# Editing a nanobody against a nuclear transport factor 2 family protein

The target, a nuclear transport factor 2 family protein from a Myxococcales bacterium: MTETTHPAVLASMNSAKFAMAGDKQSWLSLFDDDAFLADPVGPSPFDPSGNGQRGKAAIEGFWDKAIGRSKLTIVASQRIPCANTCAAVLQVTNDLGGGKQTVVDMVGIYEVNDAGKLVSLRVHWSWDQLVAQLKAMGMM

The starting nanobody (VHH): DVQLQASGGGSVQAGGSLRLSCVASQNVQLFYFLGWYRQVPGSQRERVALIVFDETYLAGSVEGRFTISRDNAKNSIYLQMNNLKPEDSAVYYCRAYKGGFYWGQGTQVTVSS

Modelled complex:
Amino acid sequence: MTETTHPAVLASMNSAKFAMAGDKQSWLSLFDDDAFLADPVGPSPFDPSGNGQRGKAAIEGFWDKAIGRSKLTIVASQRIPCANTCAAVLQVTNDLGGGKQTVVDMVGIYEVNDAGKLVSLRVHWSWDQLVAQLKAMGMM
Amino acid sequence: DVQLQASGGGSVQAGGSLRLSCVASQNVQLFYFLGWYRQVPGSQRERVALIVFDETYLAGSVEGRFTISRDNAKNSIYLQMNNLKPEDSAVYYCRAYKGGFYWGQGTQVTVSS
Repeated sequence: MTETTHPAVLASMNSAKFAMAGDKQSWLSLFDDDAFLADPVGPSPFDPSGNGQRGKAAIEGFWDKAIGRSKLTIVASQRIPCANTCAAVLQVTNDLGGGKQTVVDMVGIYEVNDAGKLVSLRVHWSWDQLVAQLKAMGMM
Repeated sequence: DVQLQASGGGSVQAGGSLRLSCVASQNVQLFYFLGWYRQVPGSQRERVALIVFDETYLAGSVEGRFTISRDNAKNSIYLQMNNLKPEDSAVYYCRAYKGGFYWGQGTQVTVSS
């Protein structure tokens, strides 16, 4: 008997897979047309208002600004399904080349619709954790 | 190998303006970190302005007077320097990071009293 992976768990797994592969079109295909993305949640340099990115055009802009310029390794220590959501505990490494990298702890909350498409992705992580590492490496 | 070509230096009176340009041999959109540094003889290079993941950071001594920007279509970064002071006189260098630090050649800025 073959068990099907929970749809929100699958969305989390595929999000990491396509981000690590640099596969923009497959990553965007995970989202519903009216989906919401906050990464990180709340006001930050990526999103000064803290209102997030709504719709595929805004979500594509986030890819181009952040993910598409990065060389990421994403390791999940837990993926916890509940109803139509998944909470994922992640460690995200960005390889900057030249023996330098950043490592940021994250929690992502993935919500899917009945078709298994993401309607919401909210990622919690510390901008200060990133900045401290960049300063230590002489980049800031 | 990344090559950077800085230009736009010159002599101006105090209160004047200059715009420095730095043209990269690769698409500047691909760099995580871009910036301008300056050096007076006998001193180490000091940070003037950075772009870090599209966010700009300015040294306190130039905040409100200098602006850093990027033009992806022209493969360039710029330093707009307004209200120049004699203490801004230095050789200015652009820097990029892509698997290592790369420096442009210097362009001299001289501000007379």

The target's site includes loop residues Pro45 and Phe46, a largely polar stretch from Asp64 to Ser70, a strand and turn from Asn94 to Lys100, and a hydrophobic helix and tail from Trp127 to Met140. Numbering is sequential along each chain, not by an antibody scheme.

All structures and outcomes here are predictions from a structural model, plausible but untested by experiment. Each round edits the parent, meaning the best design so far.

## Round 1: F33I+D54E+Y97D

The binder's Phe33 (CDR1) rests against target Leu96, Leu134 and Met139, and its Asp54 (CDR2) forms a salt bridge with target Arg69. Its Tyr97 (CDR3) contacts target Leu96, Lys100 and Met139 and hydrogen-bonds to the Gly97 backbone. Should this be considered a gain-of-binding variant?

Prediction: No, it loses binding, and the model cannot place it reliably. Removing two aromatic rings from a largely hydrophobic patch may be responsible, but the edits cannot be separated here.

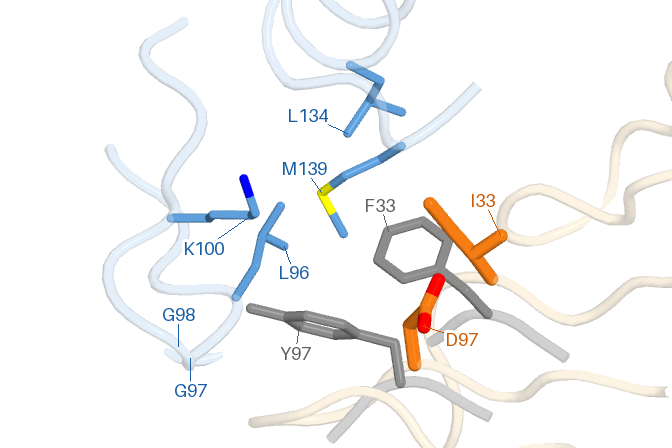
Y97D and F33I near target Leu96, Lys100 and Met139, with old side chains gray, new ones orange and target residues blue. In every panel, a dashed line is a polar contact in that particular model; the text goes by what most predictions agree on, which may be fewer bonds.

## Round 2: D54N

This edit removes the charge from binder Asp54, the partner of target Arg69. Is the variant a poorer binder than the parent?

Prediction: No, it is about equivalent, and the parent stays. Asn54 only grazes target Asp64 and Lys65. The salt bridge apparently adds little here, perhaps because water competes for both charges.

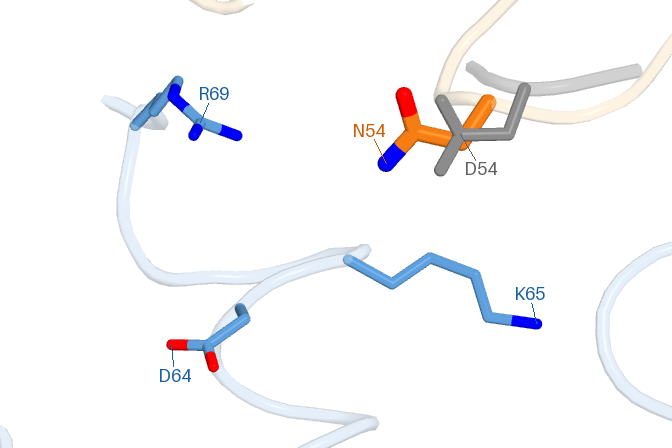
D54N beside target Asp64, Lys65 and Arg69.

## Round 3: L30K+E55A

Binder Leu30 (CDR1) has no lasting target contact, while Glu55 (CDR2) touches target Pro45 and pairs with Lys65. Is L30K+E55A likely to strengthen binding?

Prediction: Yes, likely, and this becomes the parent. Ala55 keeps the Pro45 contact without the salt bridge, Lys30 finds no regular partner, and binder Tyr32 gains a hydrogen bond to the target's Ser70 backbone. A small nonpolar residue may suit the proline's surroundings better than a charge, though either edit could be responsible.

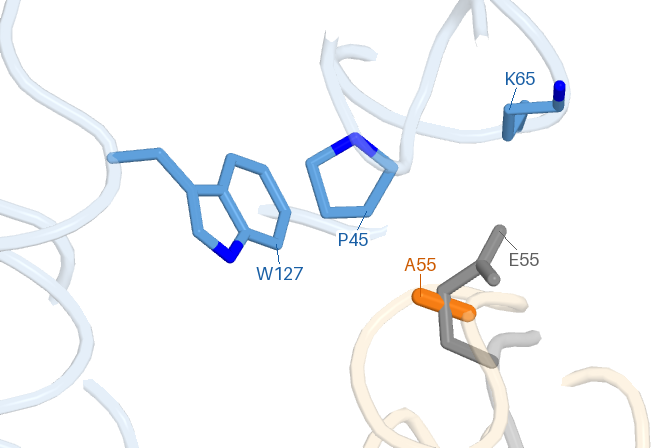
E55A near target Pro45, Lys65 and Trp127.

## Round 4: Y32Q+V52M+Y57V

Binder Tyr32 (CDR1) hydrogen-bonds to target Arg69 and Ser70 and lies against Arg69 and Leu96. In CDR2, Val52 and Tyr57 both touch target Met140, and Tyr57 hydrogen-bonds to Trp127. What do these edits do to affinity?

Prediction: They leave it about the same and are not kept. Gln32 retains only Leu96 and Val57 only Met140, while the longer Met52 also reaches target Trp127 and Leu134. Extra hydrophobic packing may offset the lost hydrogen bonds.

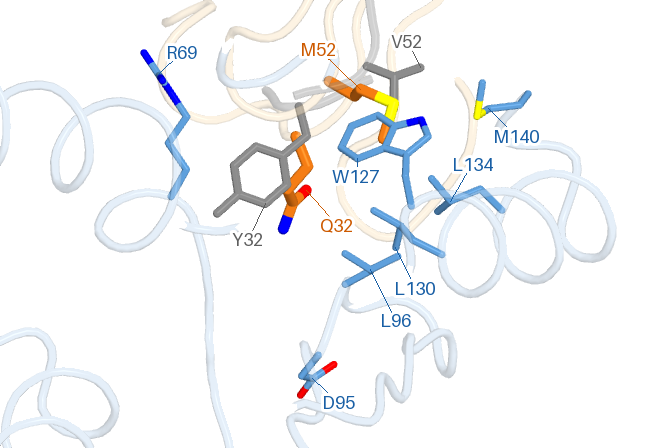
Y32Q and V52M among target Arg69, Leu96, Trp127, Leu134 and Met140.

## Round 5: F53D+Y57F

Binder Phe53 (CDR2) lies against target Phe46, and Tyr57 links target Trp127 and Met140. Does F53D+Y57F weaken the interaction?

Prediction: Yes, greatly, leaving no dependable binding arrangement. A carboxylate is probably a poor replacement for a ring beside Phe46, although losing the Tyr57 hydroxyl may contribute.

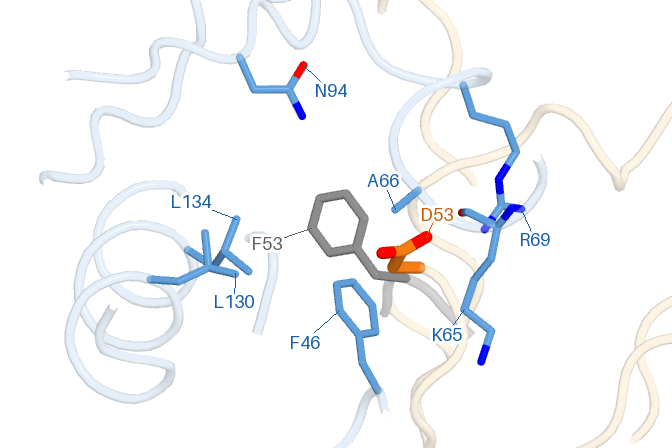
F53D, laid onto the parent's pose, near target Phe46, Ala66, Arg69 and Leu130.

## Round 6: Y32I

Isoleucine replaces binder Tyr32, whose ring meets target Arg69 and Leu96 and which hydrogen-bonds to Arg69 and Ser70. Should Y32I be considered a gain-of-binding variant?

Prediction: Yes, it gains a great deal and becomes the parent. Ile32 touches only Arg69, and binder Asp54 leaves target Lys65. However, binder Phe53 now reaches target Ala66 and Arg69, and binder Gln29 hydrogen-bonds to the Asp64 backbone. A compact hydrophobic side chain may let the neighboring loops settle closer, outweighing the tyrosine's hydrogen bonds.

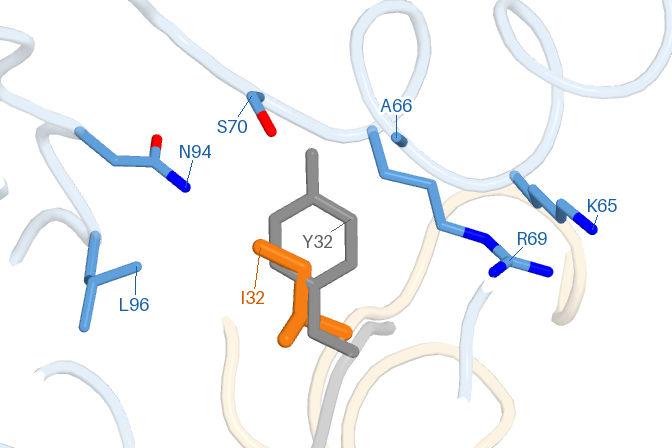
Y32I near target Arg69, Ser70 and Leu96.

## Round 7: Y97D

Binder Tyr97 spans target Leu96, Lys100 and Met139 and bonds to the Gly97 backbone. Is the aspartate variant a poorer binder than the parent?

Prediction: Yes, far poorer, so it is dropped. Asp97 holds no lasting contact, and binder Gln29 loses its bond to target Asp64, although binder Arg95 gains one to the Met139 backbone. Lys100 offers an opposite charge, but aspartate is probably too short and polar to cover the surface the ring did.

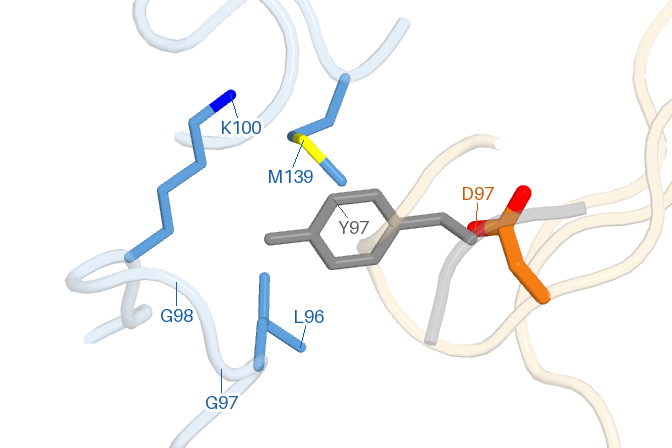
Y97D near target Leu96, Gly97, Lys100 and Met139.

## Round 8: F33Y+F53L+R95P

Binder Phe33 contacts target Leu96, Leu134 and Met139, and Phe53 contacts target Phe46, Ala66 and Arg69. Binder Arg95 (CDR3) just brushes Met139. Are these edits likely to strengthen binding?

Prediction: No, they probably weaken it severely, and no convincing complex forms. A hydroxyl among hydrophobic residues, a lost ring and a proline that constrains the base of CDR3 are all possible causes.

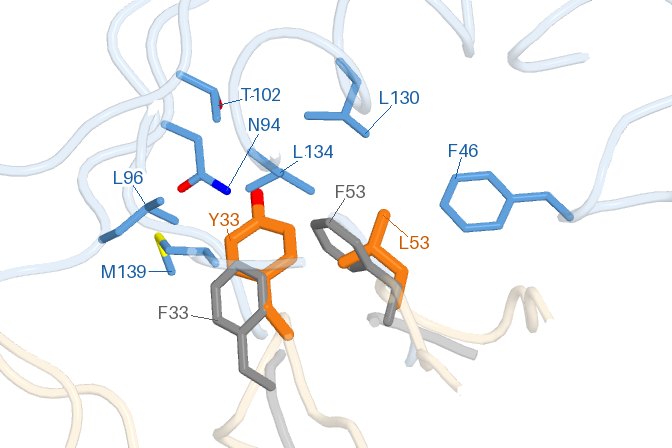
F53L and F33Y near target Phe46, Leu96, Leu134 and Met139.

## Round 9: I32V+F53T+R95K

Binder Ile32 leans on target Arg69, Phe53 fits against target Phe46, Ala66 and Arg69, and Arg95 skims target Met139. What does this combination do to affinity?

Prediction: It reduces it sharply, and the binder's position becomes uncertain. Threonine for Phe53 is the least conservative edit, and every variant lacking that ring has fared badly, though always with other edits present.

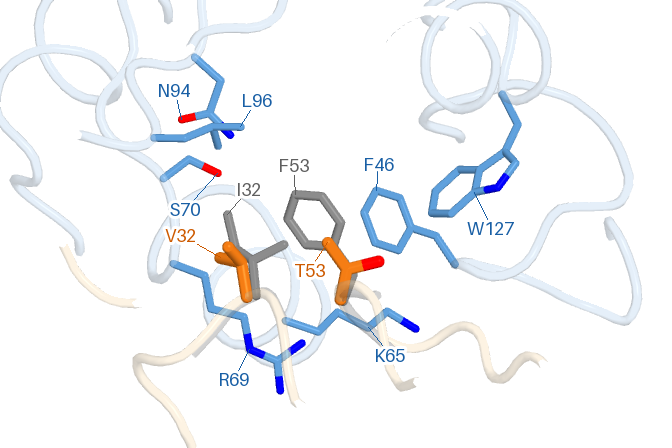
F53T and I32V, laid onto the parent's pose, near target Phe46, Arg69 and Leu96.

## Round 10: Y57W

A larger ring system replaces binder Tyr57, which touches target Met140 and hydrogen-bonds to Trp127. Does Y57W weaken the interaction?

Prediction: Yes, markedly, and it is discarded. Trp57 keeps neither contact. The binder's Gln29 loses target Asp64 and its Phe53 loses Arg69, while smaller contacts appear at target Lys65 and Gly138. Since valine was tolerated in round 4, excess bulk seems a likelier cause than the missing hydrogen bond alone.

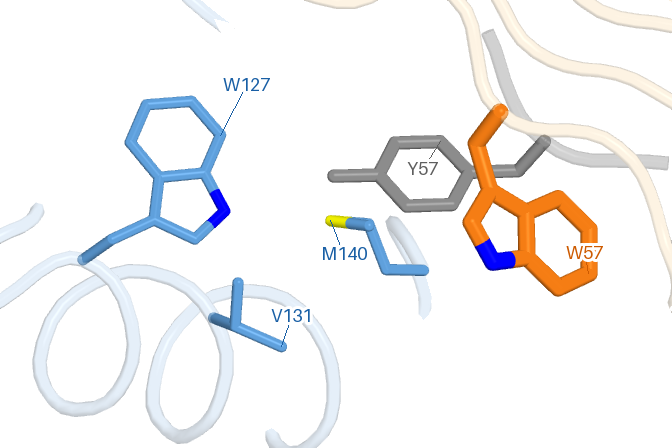
Y57W beside target Trp127, Val131 and Met140.

## Round 11: K30H

Binder Lys30 makes only glancing contact with target Gly68 and Arg69. Should K30H be considered a gain-of-binding variant?

Prediction: No, the effect is neutral, and Lys30 stays. His30 brushes Arg69, and binder Gln29 loses its bond to target Asp64. This side chain probably sits too far out on the rim to matter much.

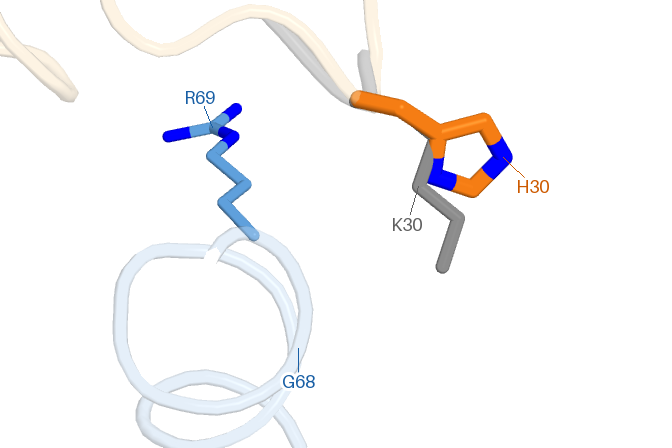
K30H next to target Gly68 and Arg69.

## Round 12: F33Y+Y57M+Y97S

Binder Phe33 and Tyr97 share the target's Leu96 and Met139 patch, while Tyr57 meets target Trp127 and Met140. Is this variant a poorer binder than the parent?

Prediction: Yes, much poorer, with no trustworthy fit to the target. Losing the Tyr97 ring is a plausible cause given round 7, but the other edits may share the blame.

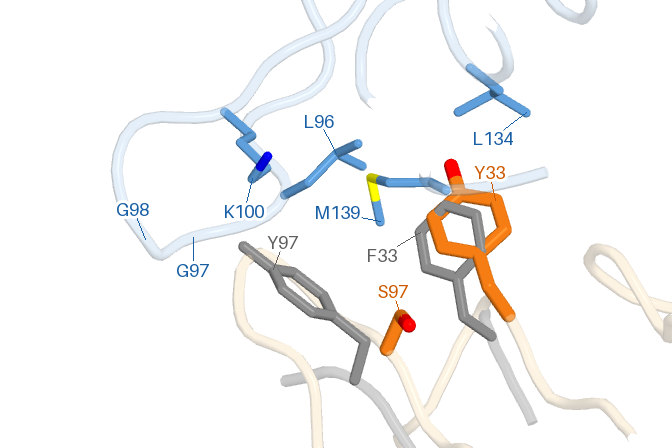
F33Y and Y97S near target Leu96, Lys100, Leu134 and Met139.

## Round 13: L50Q

Binder Leu50 (CDR2) sits against target Met140. Is L50Q likely to strengthen binding?

Prediction: No, it is probably neutral, and it is not kept. Gln50 still touches Met140 and adds a hydrogen bond to the target's Met139 backbone. That bond may just repay the cost of taking a polar group out of water.

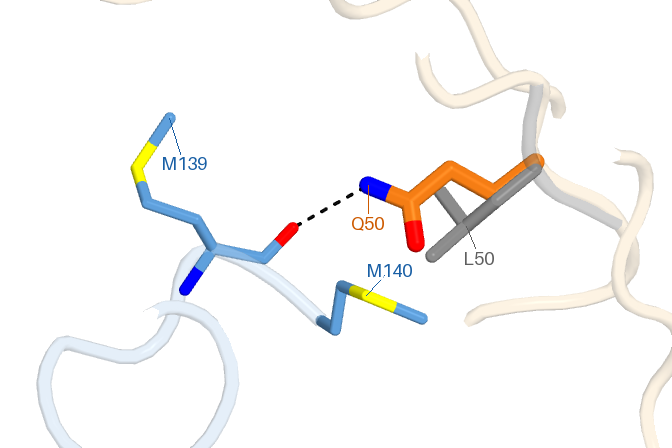
L50Q beside target Met139 and Met140.

## Round 14: V52T

This edit swaps a methyl for a hydroxyl on binder Val52, which contacts target Met140. What does it do to affinity?

Prediction: It reduces it, so Val52 stays. Thr52 still touches Met140, and binder Arg95 gains bonds to the target's Gly138 and Met139 backbone, but binder Gln29 loses Asp64. The shapes are similar, so the hydroxyl is probably unwelcome in these hydrophobic surroundings.

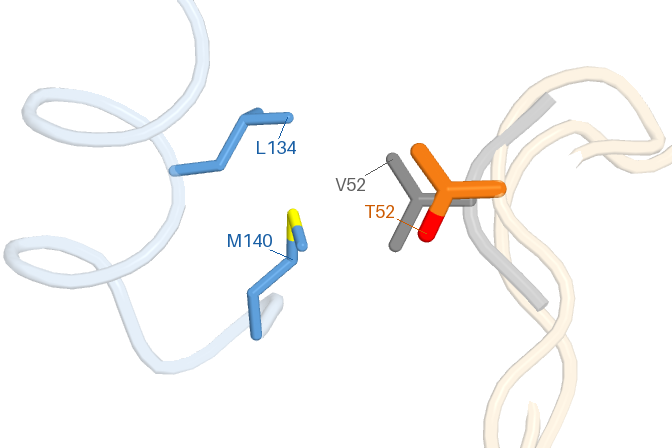
V52T near target Leu134 and Met140.

## Round 15: F31I+F33I+D54E

Binder Phe31 (CDR1) grazes target Arg69, Phe33 covers target Leu96, Leu134 and Met139, and Asp54 pairs with Arg69. Do these edits weaken the interaction?

Prediction: No, the interaction tightens, and this becomes the parent. Ile31 has no regular contact and Ile33 keeps only Met139. Glu54 retains the salt bridge while reaching target Pro45, Phe46 and Lys65. Binder Phe53 gains target Leu130, Ala55 gains Trp127, and Lys30 bonds to the Gly68 backbone.

Glutamate's extra reach may help, but no edit is isolated. F33I and D54E also appeared in round 1, which points to Y97D as the problem there, although the parent differed.

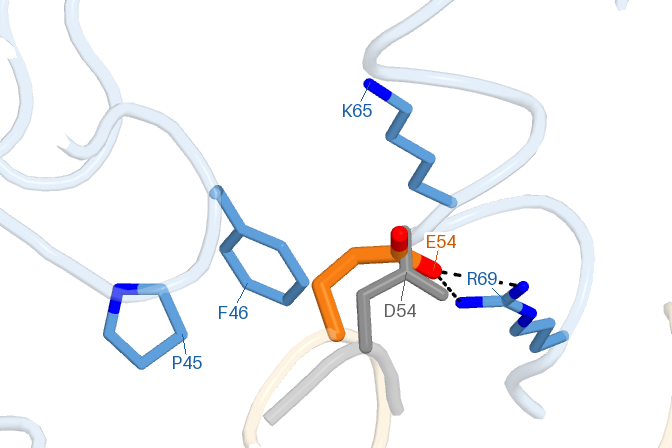
D54E among target Pro45, Phe46, Lys65 and Arg69.

## Round 16: L50S+Y57R

Binder Leu50 and Tyr57 both contact target Met140, and Tyr57 bonds to Trp127. Should L50S+Y57R be considered a gain-of-binding variant?

Prediction: No, it loses binding and is set aside. Ser50 hardly reaches the target's tail, and Arg57 keeps Met140 but sits close to the positive target Lys135. Binder Arg47 loses its bond to the Met140 backbone. Repulsion and a looser hold on the tail probably outweigh new contacts with target Leu96, Leu134 and Gly138.

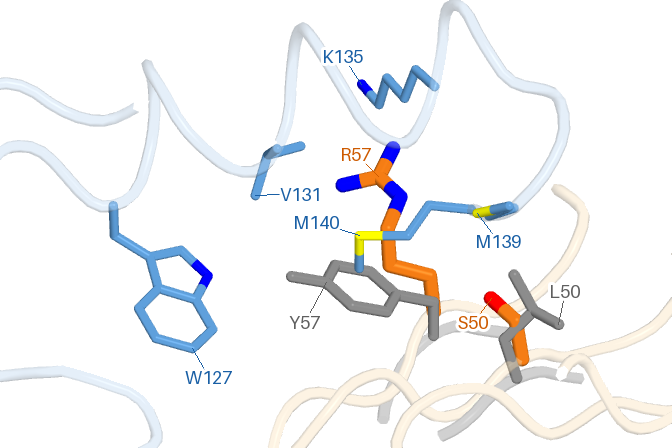
Y57R and L50S near target Trp127, Lys135, Met139 and Met140.

## Round 17: I33L+Y97S

Binder Ile33 touches target Met139, while Tyr97 engages target Leu96, Gly97, Lys100 and Met139. Is this variant a poorer binder than the parent?

Prediction: Yes, a poorer binder, and the parent stands. Both new residues make only faint contact. Binder Phe101 picks up target Lys100, but the bonds from binder Gln29 and Lys30 to target Asp64 and Gly68 disappear. Serine probably leaves the tyrosine's patch uncovered, though I33L may contribute.

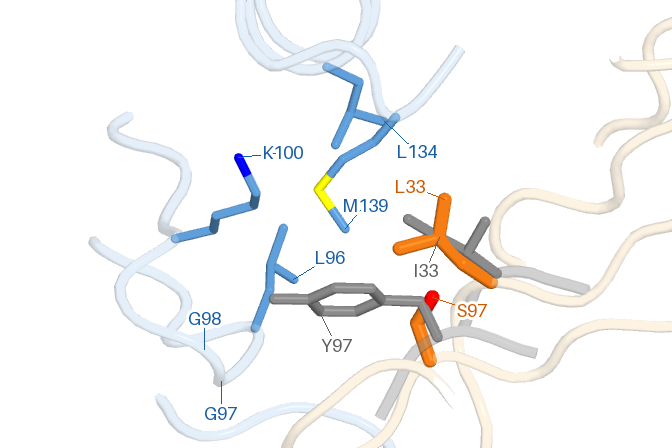
Y97S and I33L near target Leu96, Lys100 and Met139.

## What the target wants from a binder

The best design comes from round 15 and carries L30K+F31I+Y32I+F33I+D54E+E55A. It is predicted to bind far better than the start, with a confidently modelled interface.

Its sequence: DVQLQASGGGSVQAGGSLRLSCVASQNVQKIIILGWYRQVPGSQRERVALIVFEATYLAGSVEGRFTISRDNAKNSIYLQMNNLKPEDSAVYYCRAYKGGFYWGQGTQVTVSS

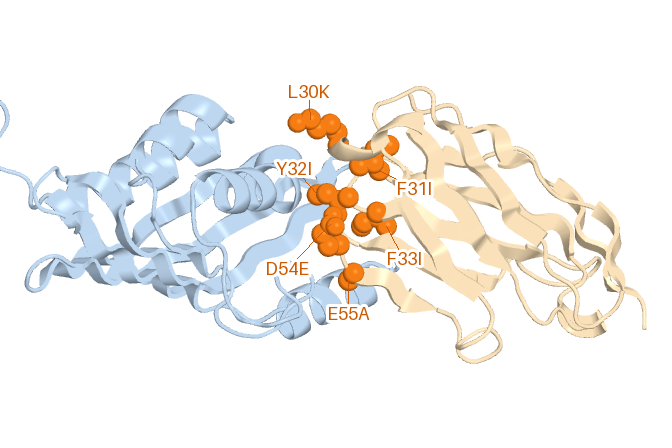
The final complex, with the target pale blue, the binder pale orange and side chains that differ from the start as orange spheres.

The predictions favor aromatic rings at two binder positions. Tyr97 covers target Leu96, Lys100 and Met139, and Phe53 sits among target Phe46, Ala66, Arg69, Trp127 and Leu130, though the evidence for Phe53 comes only from combined edits. Against target Arg69, they favor a compact hydrophobic isoleucine at binder position 32 over a hydrogen-bonding tyrosine.

The target's tail is held by binder Arg47, Leu50, Val52 and Tyr57 around Met140, and by Ile33 and Phe101 at Met139. The predictions favor a nonpolar residue at 52 and keeping tyrosine at 57, while 50 accepts glutamine. Near target Pro45, the favored designs pair a long acidic Glu54 with a small Ala55, and position 30 on the rim accepts lysine or histidine.

The predictions argue against small polar residues at binder positions 53 and 97, a hydroxyl at 52, tryptophan at 57 and, less certainly, a positive charge facing target Lys135. Overall, they reward well-fitted hydrophobic contact more consistently than added hydrogen bonds or salt bridges.